# Antibody Fv mutants against an HTH cro/C1-type domain-containing protein

Target, an HTH cro/C1-type domain-containing protein: MQTKIAQYRKEQKVTQEELAEAVNVTRQTIISLENGKYKASLILAHKIAQFFGVTIEEMIIFDREDENI

Starting Fv, with heavy (HC) and light (LC) chains each numbered sequentially: VH: EVQLVESGGGLVQPGGSLRLSCAASGFTFSNYRDTWVRQAPGKGLEWVSYILTRGDLTYYADSVKGRFTISRDNSKNTLYLQMNSLRAEDTAVYYCARDGLDAEYSDFQVWGQGTLVTVSS VL: DIQMTQSPSSLSASVGDRVTITCQASQDIEDDLNWYQQKPGKAPKLLIYDATNLATGVPSRFSGSGSGTDFTFTISSLQPEDIATYYCQQLFTSHQTFGQGTKVEIK

Predicted starting complex, target first:
């Protein structure tokens, strides 16, 4: 699972600390999300998408492994 | 044209309080952050505080945390800095700065001319 | 906090000279670094944002380079109106910090 979180955050001039505070997680959680090392819960993905004003589908990029159930 | 004008500076005794204002005029495309920066006489620039327009998140330098409060009144297009428990080391020219993006999404930044705060017995 | 160390603290150069100022961060700040010019009695002016990007309306003789911990600001051909103090600033963390400044004078 890849995301556009870092891209949206930088375009909107937001630090990792600011995003973490806005969605009630640690800065390390944001780092892990941006590096693809952590899969966000649905609730967390929703909060981040709402913060940026985008849809979850705009923010999350699913690969072949993510599509295999 | 965007202009920022600070006011509220002056002479105050240690332990006193002042409220600085930064009135913005003109249109700021995609404003995302407002900042207070100070400069003691003959010294360099020191970041004091900023407020994000998204989420109203606030951050403070350790030297002022707990004593200063940044806020915005969007209806008046004005940034504030409430300064309490003032100390001699708070003596400085206080600048406000506004960050935004221009129509081509380049960083756009405007500064006021500064207001002097002197903390002295 | 992230410490920003500028070098040199001051310099004198002739009109037309290439001027180089460095800024070193105490930890990796990616490209989250701005450069400012401040003339005596005036507010600072943004010259370079995100380490390398020239701000709108700033002459092309100004440039920035670097990432991570080591950053360089260059004036390719010093002009008389470039007499000022120059500052770097990191914006990587929410506790922003400035370098101590570099005063540039004309010989």
């Amino acid at each position: 699972m890849q995301t556009k979180i870092a891209q949206y955050r930088k375009e909107q001039k937001v630090t990792q600390e600011e995003l973490a505070e806005a969605v009630n997680v640690t800065r390390q959680t944001i780092i892990s999300l941006e590096n693809g090392k952590y899969k966000a819960s649905l609730i967390l993905a929703h909060k981040i998408a709402q913060f940026f004003g985008v849809t979850i589908e705009e923010m999350i990029i699913f690969d072949r492994e993510d599509e295999n159930i | 044209e965007v202009q920022l004008v600070e006011s509220g500076g002056g002479l105050v005794q240690p332990g006193g309080s002042l409220r600085l204002s930064c009135a913005a005029s003109g249109f700021t495309f995609s404003n995302y952050r407002d900042t207070w920066v100070r400069q003691a006489p003959g010294k360099g620039l020191e970041w004091v505080s900023y407020i994000l327009t998204r989420g109203d998140l606030t951050y403070y330098a350790d030297s002022v945390k707990g004593r200063f409060t940044i806020s915005r009144d969007n209806s008046k297009n004005t940034l504030y800095l409430q300064m309490n428990s003032l100390r001699a080391e708070d003596t400085a020219v206080y600048y406000c700065a506004r960050d935004g993006l221009d129509a081509e999404y380049s960083d756009f930044q405007v500064w006021g001319q500064g207001t002097l705060v002197t903390v002295s017995s | 906090d992230i410490q920003m160390t500028q070098s040199p603290s001051s310099l004198s150069a002739s009109v037309g000279d290439r001027v180089t100022i460095t800024c070193q961060a105490s930890q990796d700040i990616e490209d989250d670094l701005n450069w400012y010019q401040q003339k005596p009695g005036k507010a600072p002016k943004l010259l370079i944002y995100d380490a390398t990007n020239l701000a709108t309306g700033v002459p092309s003789r100004f440039s920035g380079s670097g990432s991570g911990t080591d950053f360089t600001f260059t004036i390719s051909s010093l002009q008389p109106e470039d007499i000022a103090t120059y500052y770097c600033q990191q914006l990587f963390t929410s506790h922003q910090t400035f370098g101590q400044g570099t005063k540039v004078e004309i010989k």

All structures here are modeled, and every effect on binding is computed rather than measured.

## HC Y50D

HC Y50D is a drop, predicted to bind worse than the starting design. In CDR-H2, HC Y50 lies against target E18 and hydrogen bonds to it. Aspartate removes the ring and brings a negative charge toward that glutamate, which may be why the mutant has no reliable pose.

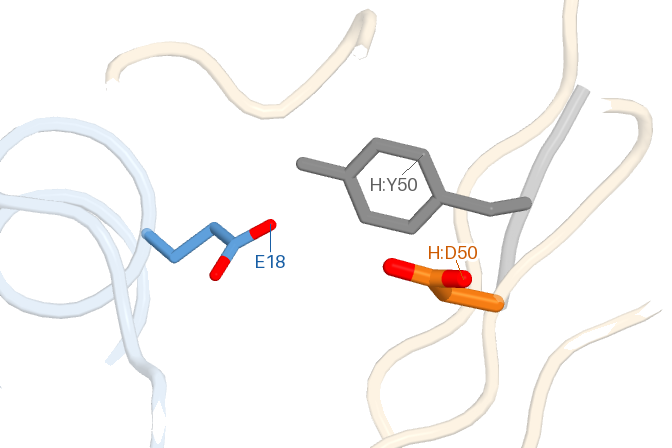
HC Y50D near target E18, with the old side chain in gray, the new one in orange and the target in blue. In every panel, a dashed line is a polar contact in that particular model; the description keeps to bonds found in a majority of the models.

## HC L52I

There is reason to expect that HC L52I weakens binding. HC L52, also in CDR-H2, rests against target E18, and the mutant cannot be placed with confidence. Isoleucine is similarly hydrophobic but branches closer to the backbone, so shape probably matters here.

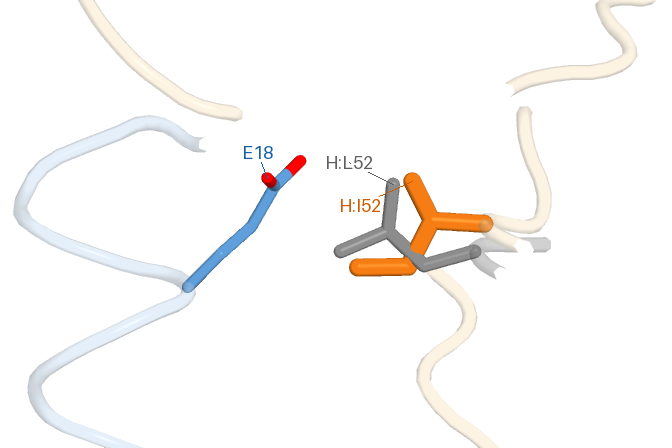
HC L52I near target E18.

## HC Y32S

With HC Y32S, predicted binding stays about the same. The CDR-H1 tyrosine leans on target K13, whereas serine makes no lasting contact, and the LC D50 salt bridge to K13 also disappears. Both interactions seem dispensable, but the starting design remains the incumbent.

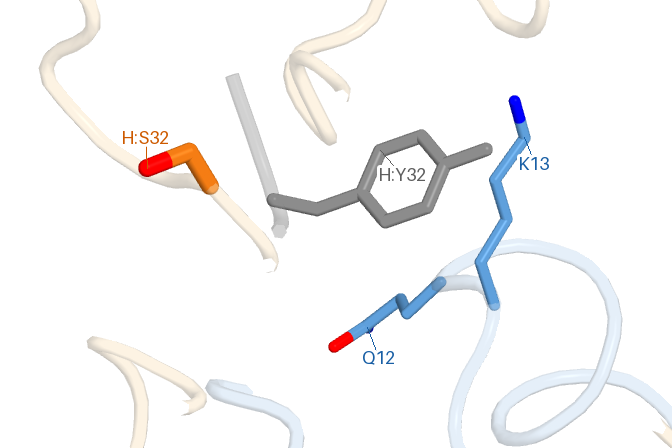
HC Y32S with target Q12 and K13.

## HC A103R + HC S106A

HC A103R + HC S106A is expected to raise affinity, and becomes the incumbent. Neither original CDR-H3 residue holds a steady target contact. Now HC R103 forms a salt bridge with target E11, and the HC A106 backbone hydrogen bonds to target K13.

Elsewhere, the HC G100 backbone bonds to K13 and LC D31 pairs with target K10. HC D107 and LC D50 lose their salt bridges to K13, and LC S94 loses a hydrogen bond to target E17. The new charge pairs plausibly help, though neither mutation is tested alone.

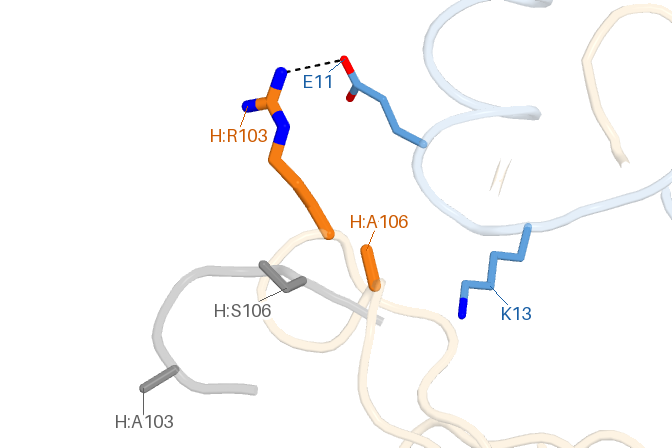
HC A103R + HC S106A with target E11 and K13, the old binder overlaid on the new pose.

## HC Y59R + HC G100A

The HC Y59R + HC G100A mutant loses a great deal of predicted affinity. In the incumbent, HC Y59 of CDR-H2 covers target E17 and E18 and hydrogen bonds to E21, while the HC G100 backbone binds target K13. No dependable pose remains. Arginine may be a poor substitute for the ring despite the acidic surroundings, but either mutation could be responsible.

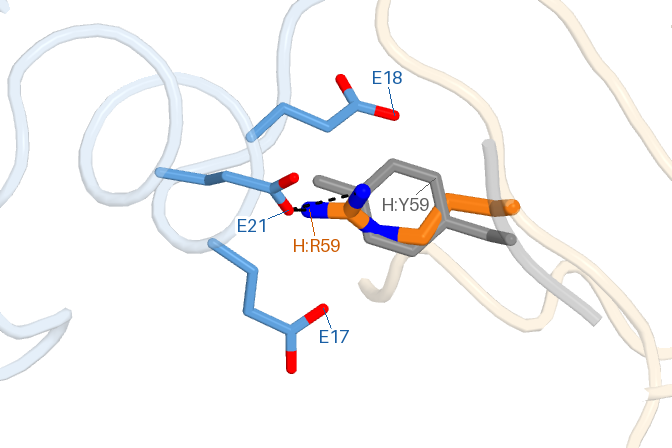
HC Y59R with target E17, E18 and E21.

## LC T93R

Where LC T93R is made, predicted affinity falls sharply. LC T93, in CDR-L3, only grazes target T15, so there is little contact to lose. The long arginine may be hard to accommodate in this incumbent, but the mutant's pose is too uncertain to show why.

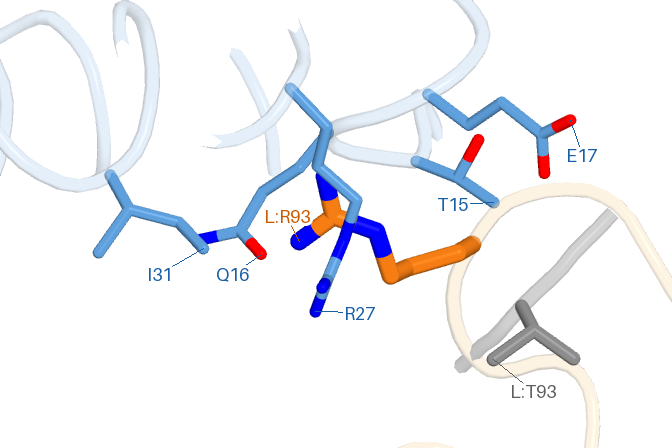
LC T93R overlaid on the earlier design's pose, with target T15, Q16, E17, R27 and I31.

## HC R103H + LC E30L

HC R103H + LC E30L is a drop, predicted to bind far worse. It replaces both HC R103, salt-bridged to target E11, and LC E30 of CDR-L1, salt-bridged to target K10. Histidine is shorter and mostly neutral, and leucine is uncharged. Losing one or both pairs probably explains why no convincing pose emerges.

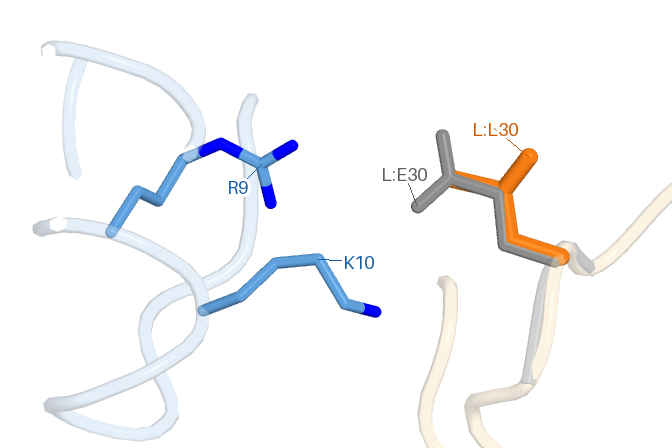
LC E30L overlaid on the earlier design's pose, with target R9 and K10.

## HC D99R

There is reason to expect that HC D99R makes binding neither stronger nor weaker. The CDR-H3 aspartate just brushes target K13, and arginine finds no steady partner. HC R33 gains a hydrogen bond to the K13 backbone and a salt bridge to target E18, and LC D50 pairs with K13 again. The backbone bonds from HC G100 and A106 to K13 are lost. These changes appear to cancel, and the incumbent stays.

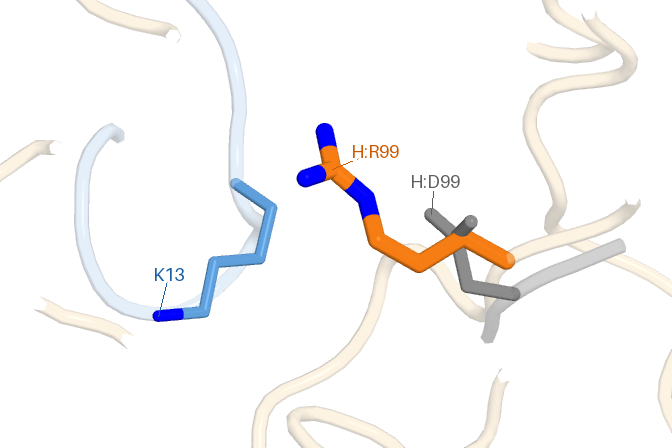
HC D99R near target K13.

## HC Y50K + HC L52R

With HC Y50K + HC L52R, predicted binding is far worse. Both original residues sit against target E18, and HC Y50 also hydrogen bonds to it. Positive charges might seem suited to a glutamate, yet the mutant has no trustworthy pose. Together with HC Y50D and HC L52I, this suggests that E18 needs a closely fitting surface more than a countercharge.

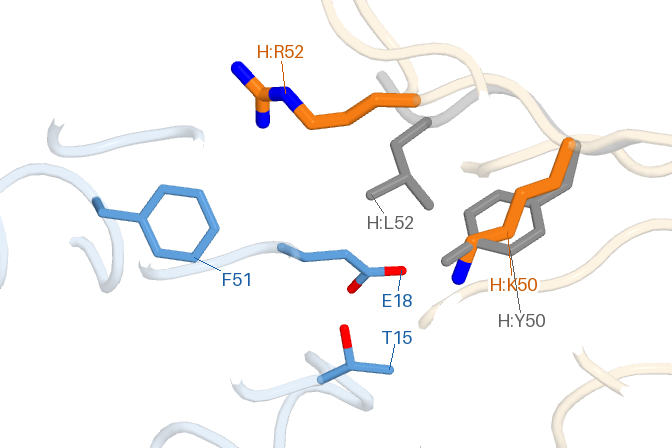
HC Y50K + HC L52R overlaid on the earlier design's pose, with target T15, E18 and F51.

## HC G100P

HC G100P is expected to raise affinity, and is carried forward. Proline keeps the backbone hydrogen bond that glycine makes to target K13. HC R33 gains a bond to the K13 backbone, and HC R103 gains a backbone-to-backbone bond with target E11, although it also nears the like charge of target K10. Proline restricts backbone motion and may hold CDR-H3 in a favorable shape.

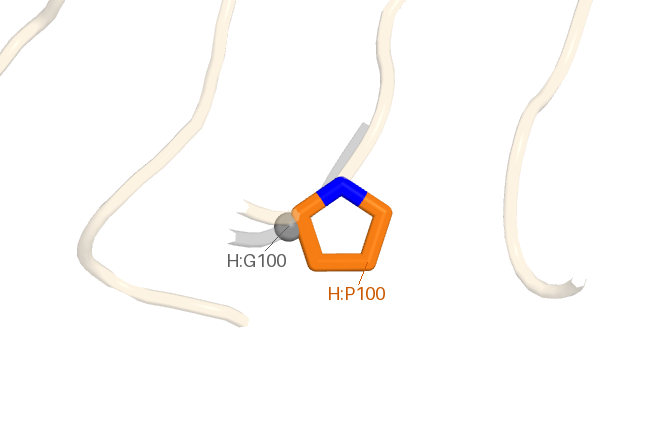
HC G100P, with no target residue close enough to be drawn.

## HC A106S

The HC A106S mutant gains predicted affinity and becomes the incumbent. By this stage HC A106 makes only slight contact with target K13. Restoring the starting serine supplies a hydroxyl and a hydrogen bond to K13, the likely source of the gain. The starting design lacks this bond, so it apparently depends on the altered loop.

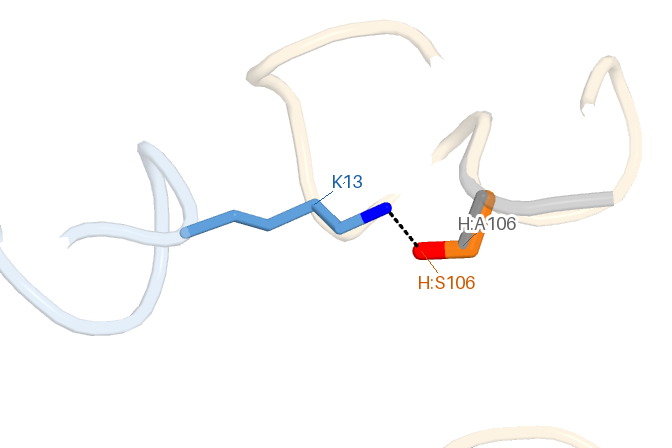
HC A106S near target K13.

## LC T93R

Where LC T93R is made on this incumbent, predicted affinity slips. Threonine only skims target T15 and E17. Arginine lies along target E17 and R27, forming a salt bridge with E17 but approaching the positive charge of R27. Meanwhile, HC R103 stops packing against target K10, and HC S106 loses its bond to target K13. These costs seem to outweigh the new bridge.

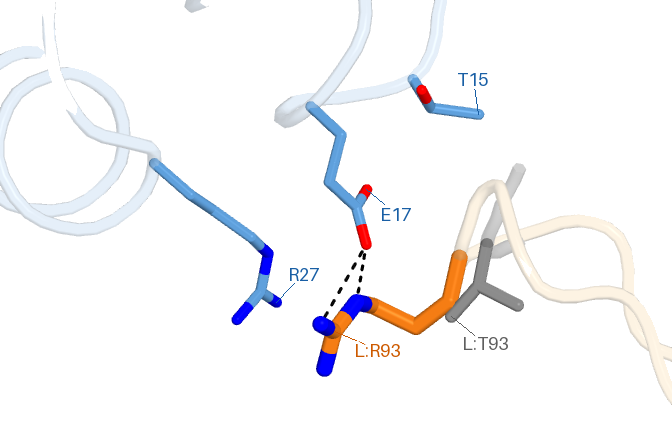
LC T93R with target T15, E17 and R27.

## HC R54L + HC L57H

HC R54L + HC L57H is a drop, predicted to bind far worse. In CDR-H2, HC R54 hydrogen bonds to target Q12 and presses against Q12 and F51, while HC L57 lies over target E18 and E21. Leucine cannot make that side-chain bond, and histidine changes the shape and polarity at position 57. Either could account for the lack of a credible pose.

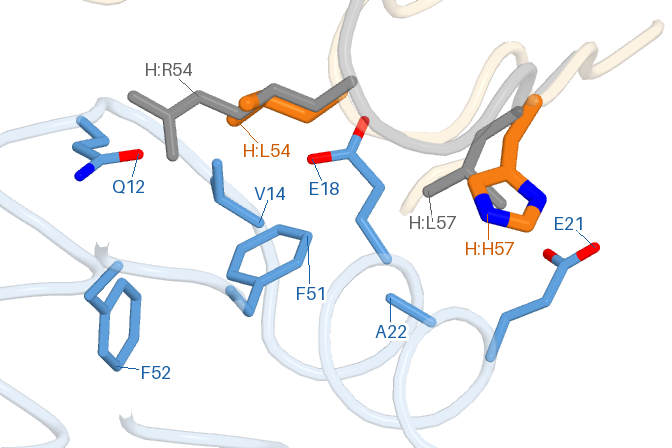
HC R54L + HC L57H with target Q12, V14, E18, E21, A22, F51 and F52.

## HC R54K + HC L57R

There is reason to expect that HC R54K + HC L57R makes binding much weaker. Lysine keeps the charge near target Q12 and F51 but lacks arginine's flat guanidinium group. HC R57 offers a countercharge to target E18 and E21 in place of leucine's packing. The pose is again unresolved, suggesting that charge alone is insufficient at one or both positions.

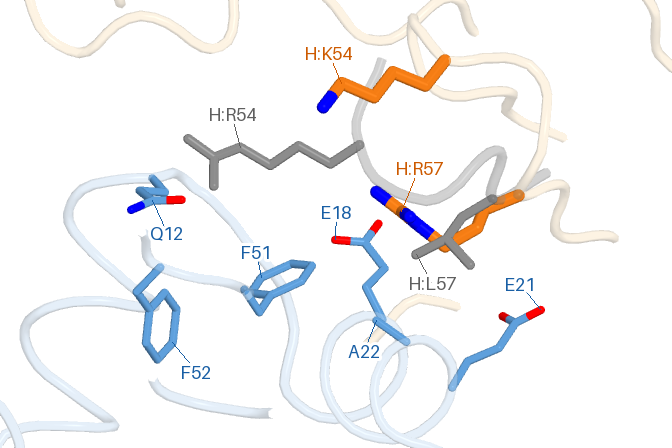
HC R54K + HC L57R with target Q12, E18, E21, A22, F51 and F52.

## HC R54Q + LC F92E

With HC R54Q + LC F92E, predicted binding is far worse, and the complex cannot be modeled confidently. Glutamine is neutral and has less reach toward target Q12 and F51. LC F92, in CDR-L3, only lightly contacts target T15 and R27, and glutamate exchanges its ring for a charge. Every mutant lacking HC R54 fares badly, which points to that arginine, though each carries a second mutation.

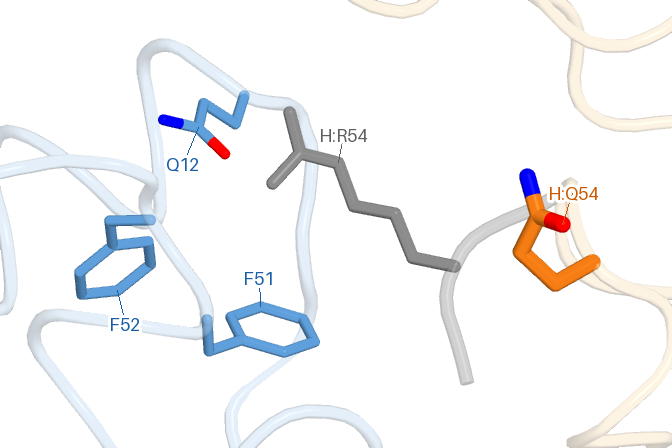
HC R54Q overlaid on the earlier design's pose, with target Q12, F51 and F52.

## HC L101I

HC L101I is expected to lower affinity greatly. The CDR-H3 leucine grazes target E11, Q12 and K13, while isoleucine grazes only Q12. HC P100 loses its backbone bond to K13, and HC R103 loses its packing against target K10 along with the like-charge contact there. HC R33 gains a salt bridge to target E18. The different branching may disturb the loop, but the contacts do not fully explain so large a loss.

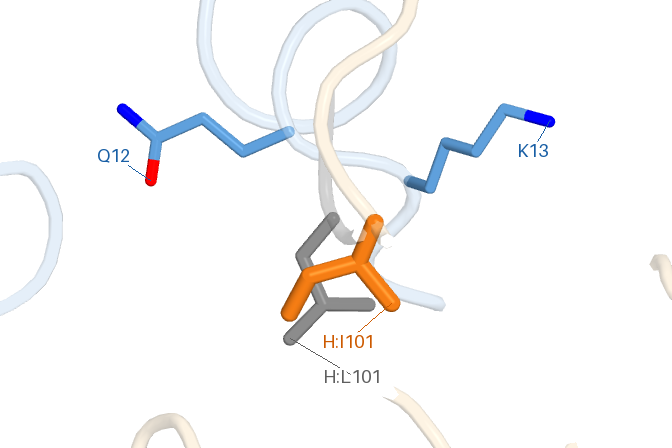
HC L101I with target Q12 and K13.

## HC D102S + LC T93R

The HC D102S + LC T93R mutant gains predicted affinity and becomes the incumbent. In CDR-H3, HC D102 lightly touches target E11 and K13, and serine does the same while also brushing Q12. LC R93 again lies along target E17 and R27, with a salt bridge to E17 and a like charge near R27. HC P100 loses its bond to K13, but the HC S106 bond survives.

LC T93R alone is predicted to weaken the same incumbent, so HC D102S makes the difference, either by itself or in combination. Removing a negative charge near target E11 is a possible reason.

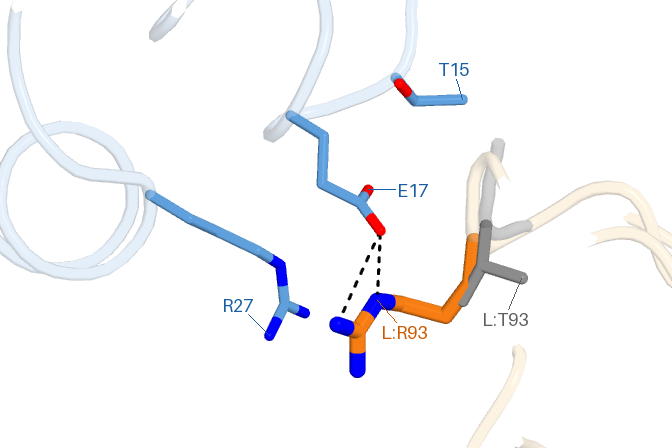
LC T93R with target T15, E17 and R27.

## The resulting design

The best design overall carries HC G100P + HC D102S + HC A103R + LC T93R. It is predicted to bind far better than the starting design, with moderate confidence in the modeled interface.

Final sequence: VH: EVQLVESGGGLVQPGGSLRLSCAASGFTFSNYRDTWVRQAPGKGLEWVSYILTRGDLTYYADSVKGRFTISRDNSKNTLYLQMNSLRAEDTAVYYCARDPLSREYSDFQVWGQGTLVTVSS VL: DIQMTQSPSSLSASVGDRVTITCQASQDIEDDLNWYQQKPGKAPKLLIYDATNLATGVPSRFSGSGSGTDFTFTISSLQPEDIATYYCQQLFRSHQTFGQGTKVEIK

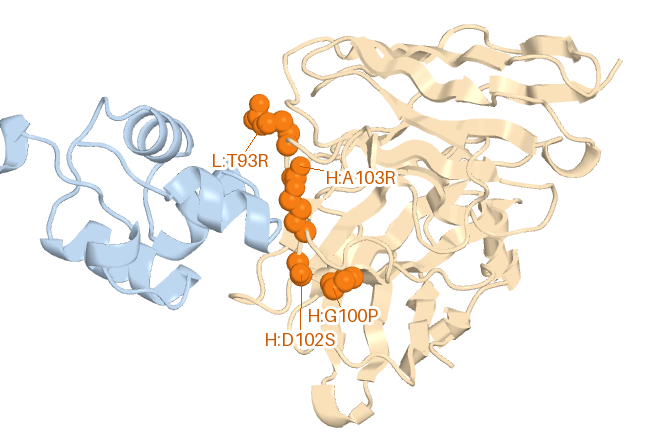
The whole final complex, with the target in pale blue, the binder in pale orange and side chains that differ from the start as orange spheres.

## What this target wants from a binder

Around helical target E18 and E21, the predictions favor aromatic and aliphatic packing: hydrogen-bonding tyrosines at HC 50 and 59, and leucines at HC 52 and 57. HC R33 supplies a countercharge to E18, and arginine at HC 54 appears to suit target Q12 and F51.

Target K10 is met by acidic LC E30, D31 and D32. Target K13, in a loop, takes a salt bridge from HC D99 and hydrogen bonds from HC S106 and R33, although position 99 tolerates change. The favored CDR-H3 has proline at 100, leucine at 101, serine at 102 and arginine at 103 against target E11. LC S94 hydrogen bonds to target T15 and E17, while LC R93 pairs with E17 but is favored only alongside HC D102S.

The predictions argue against replacing the CDR-H2 packing residues with charged ones, swapping leucine for isoleucine at HC 52 or 101, and removing HC R103 and LC E30 together. A new salt bridge is best judged by what the rest of the interface gives up for it.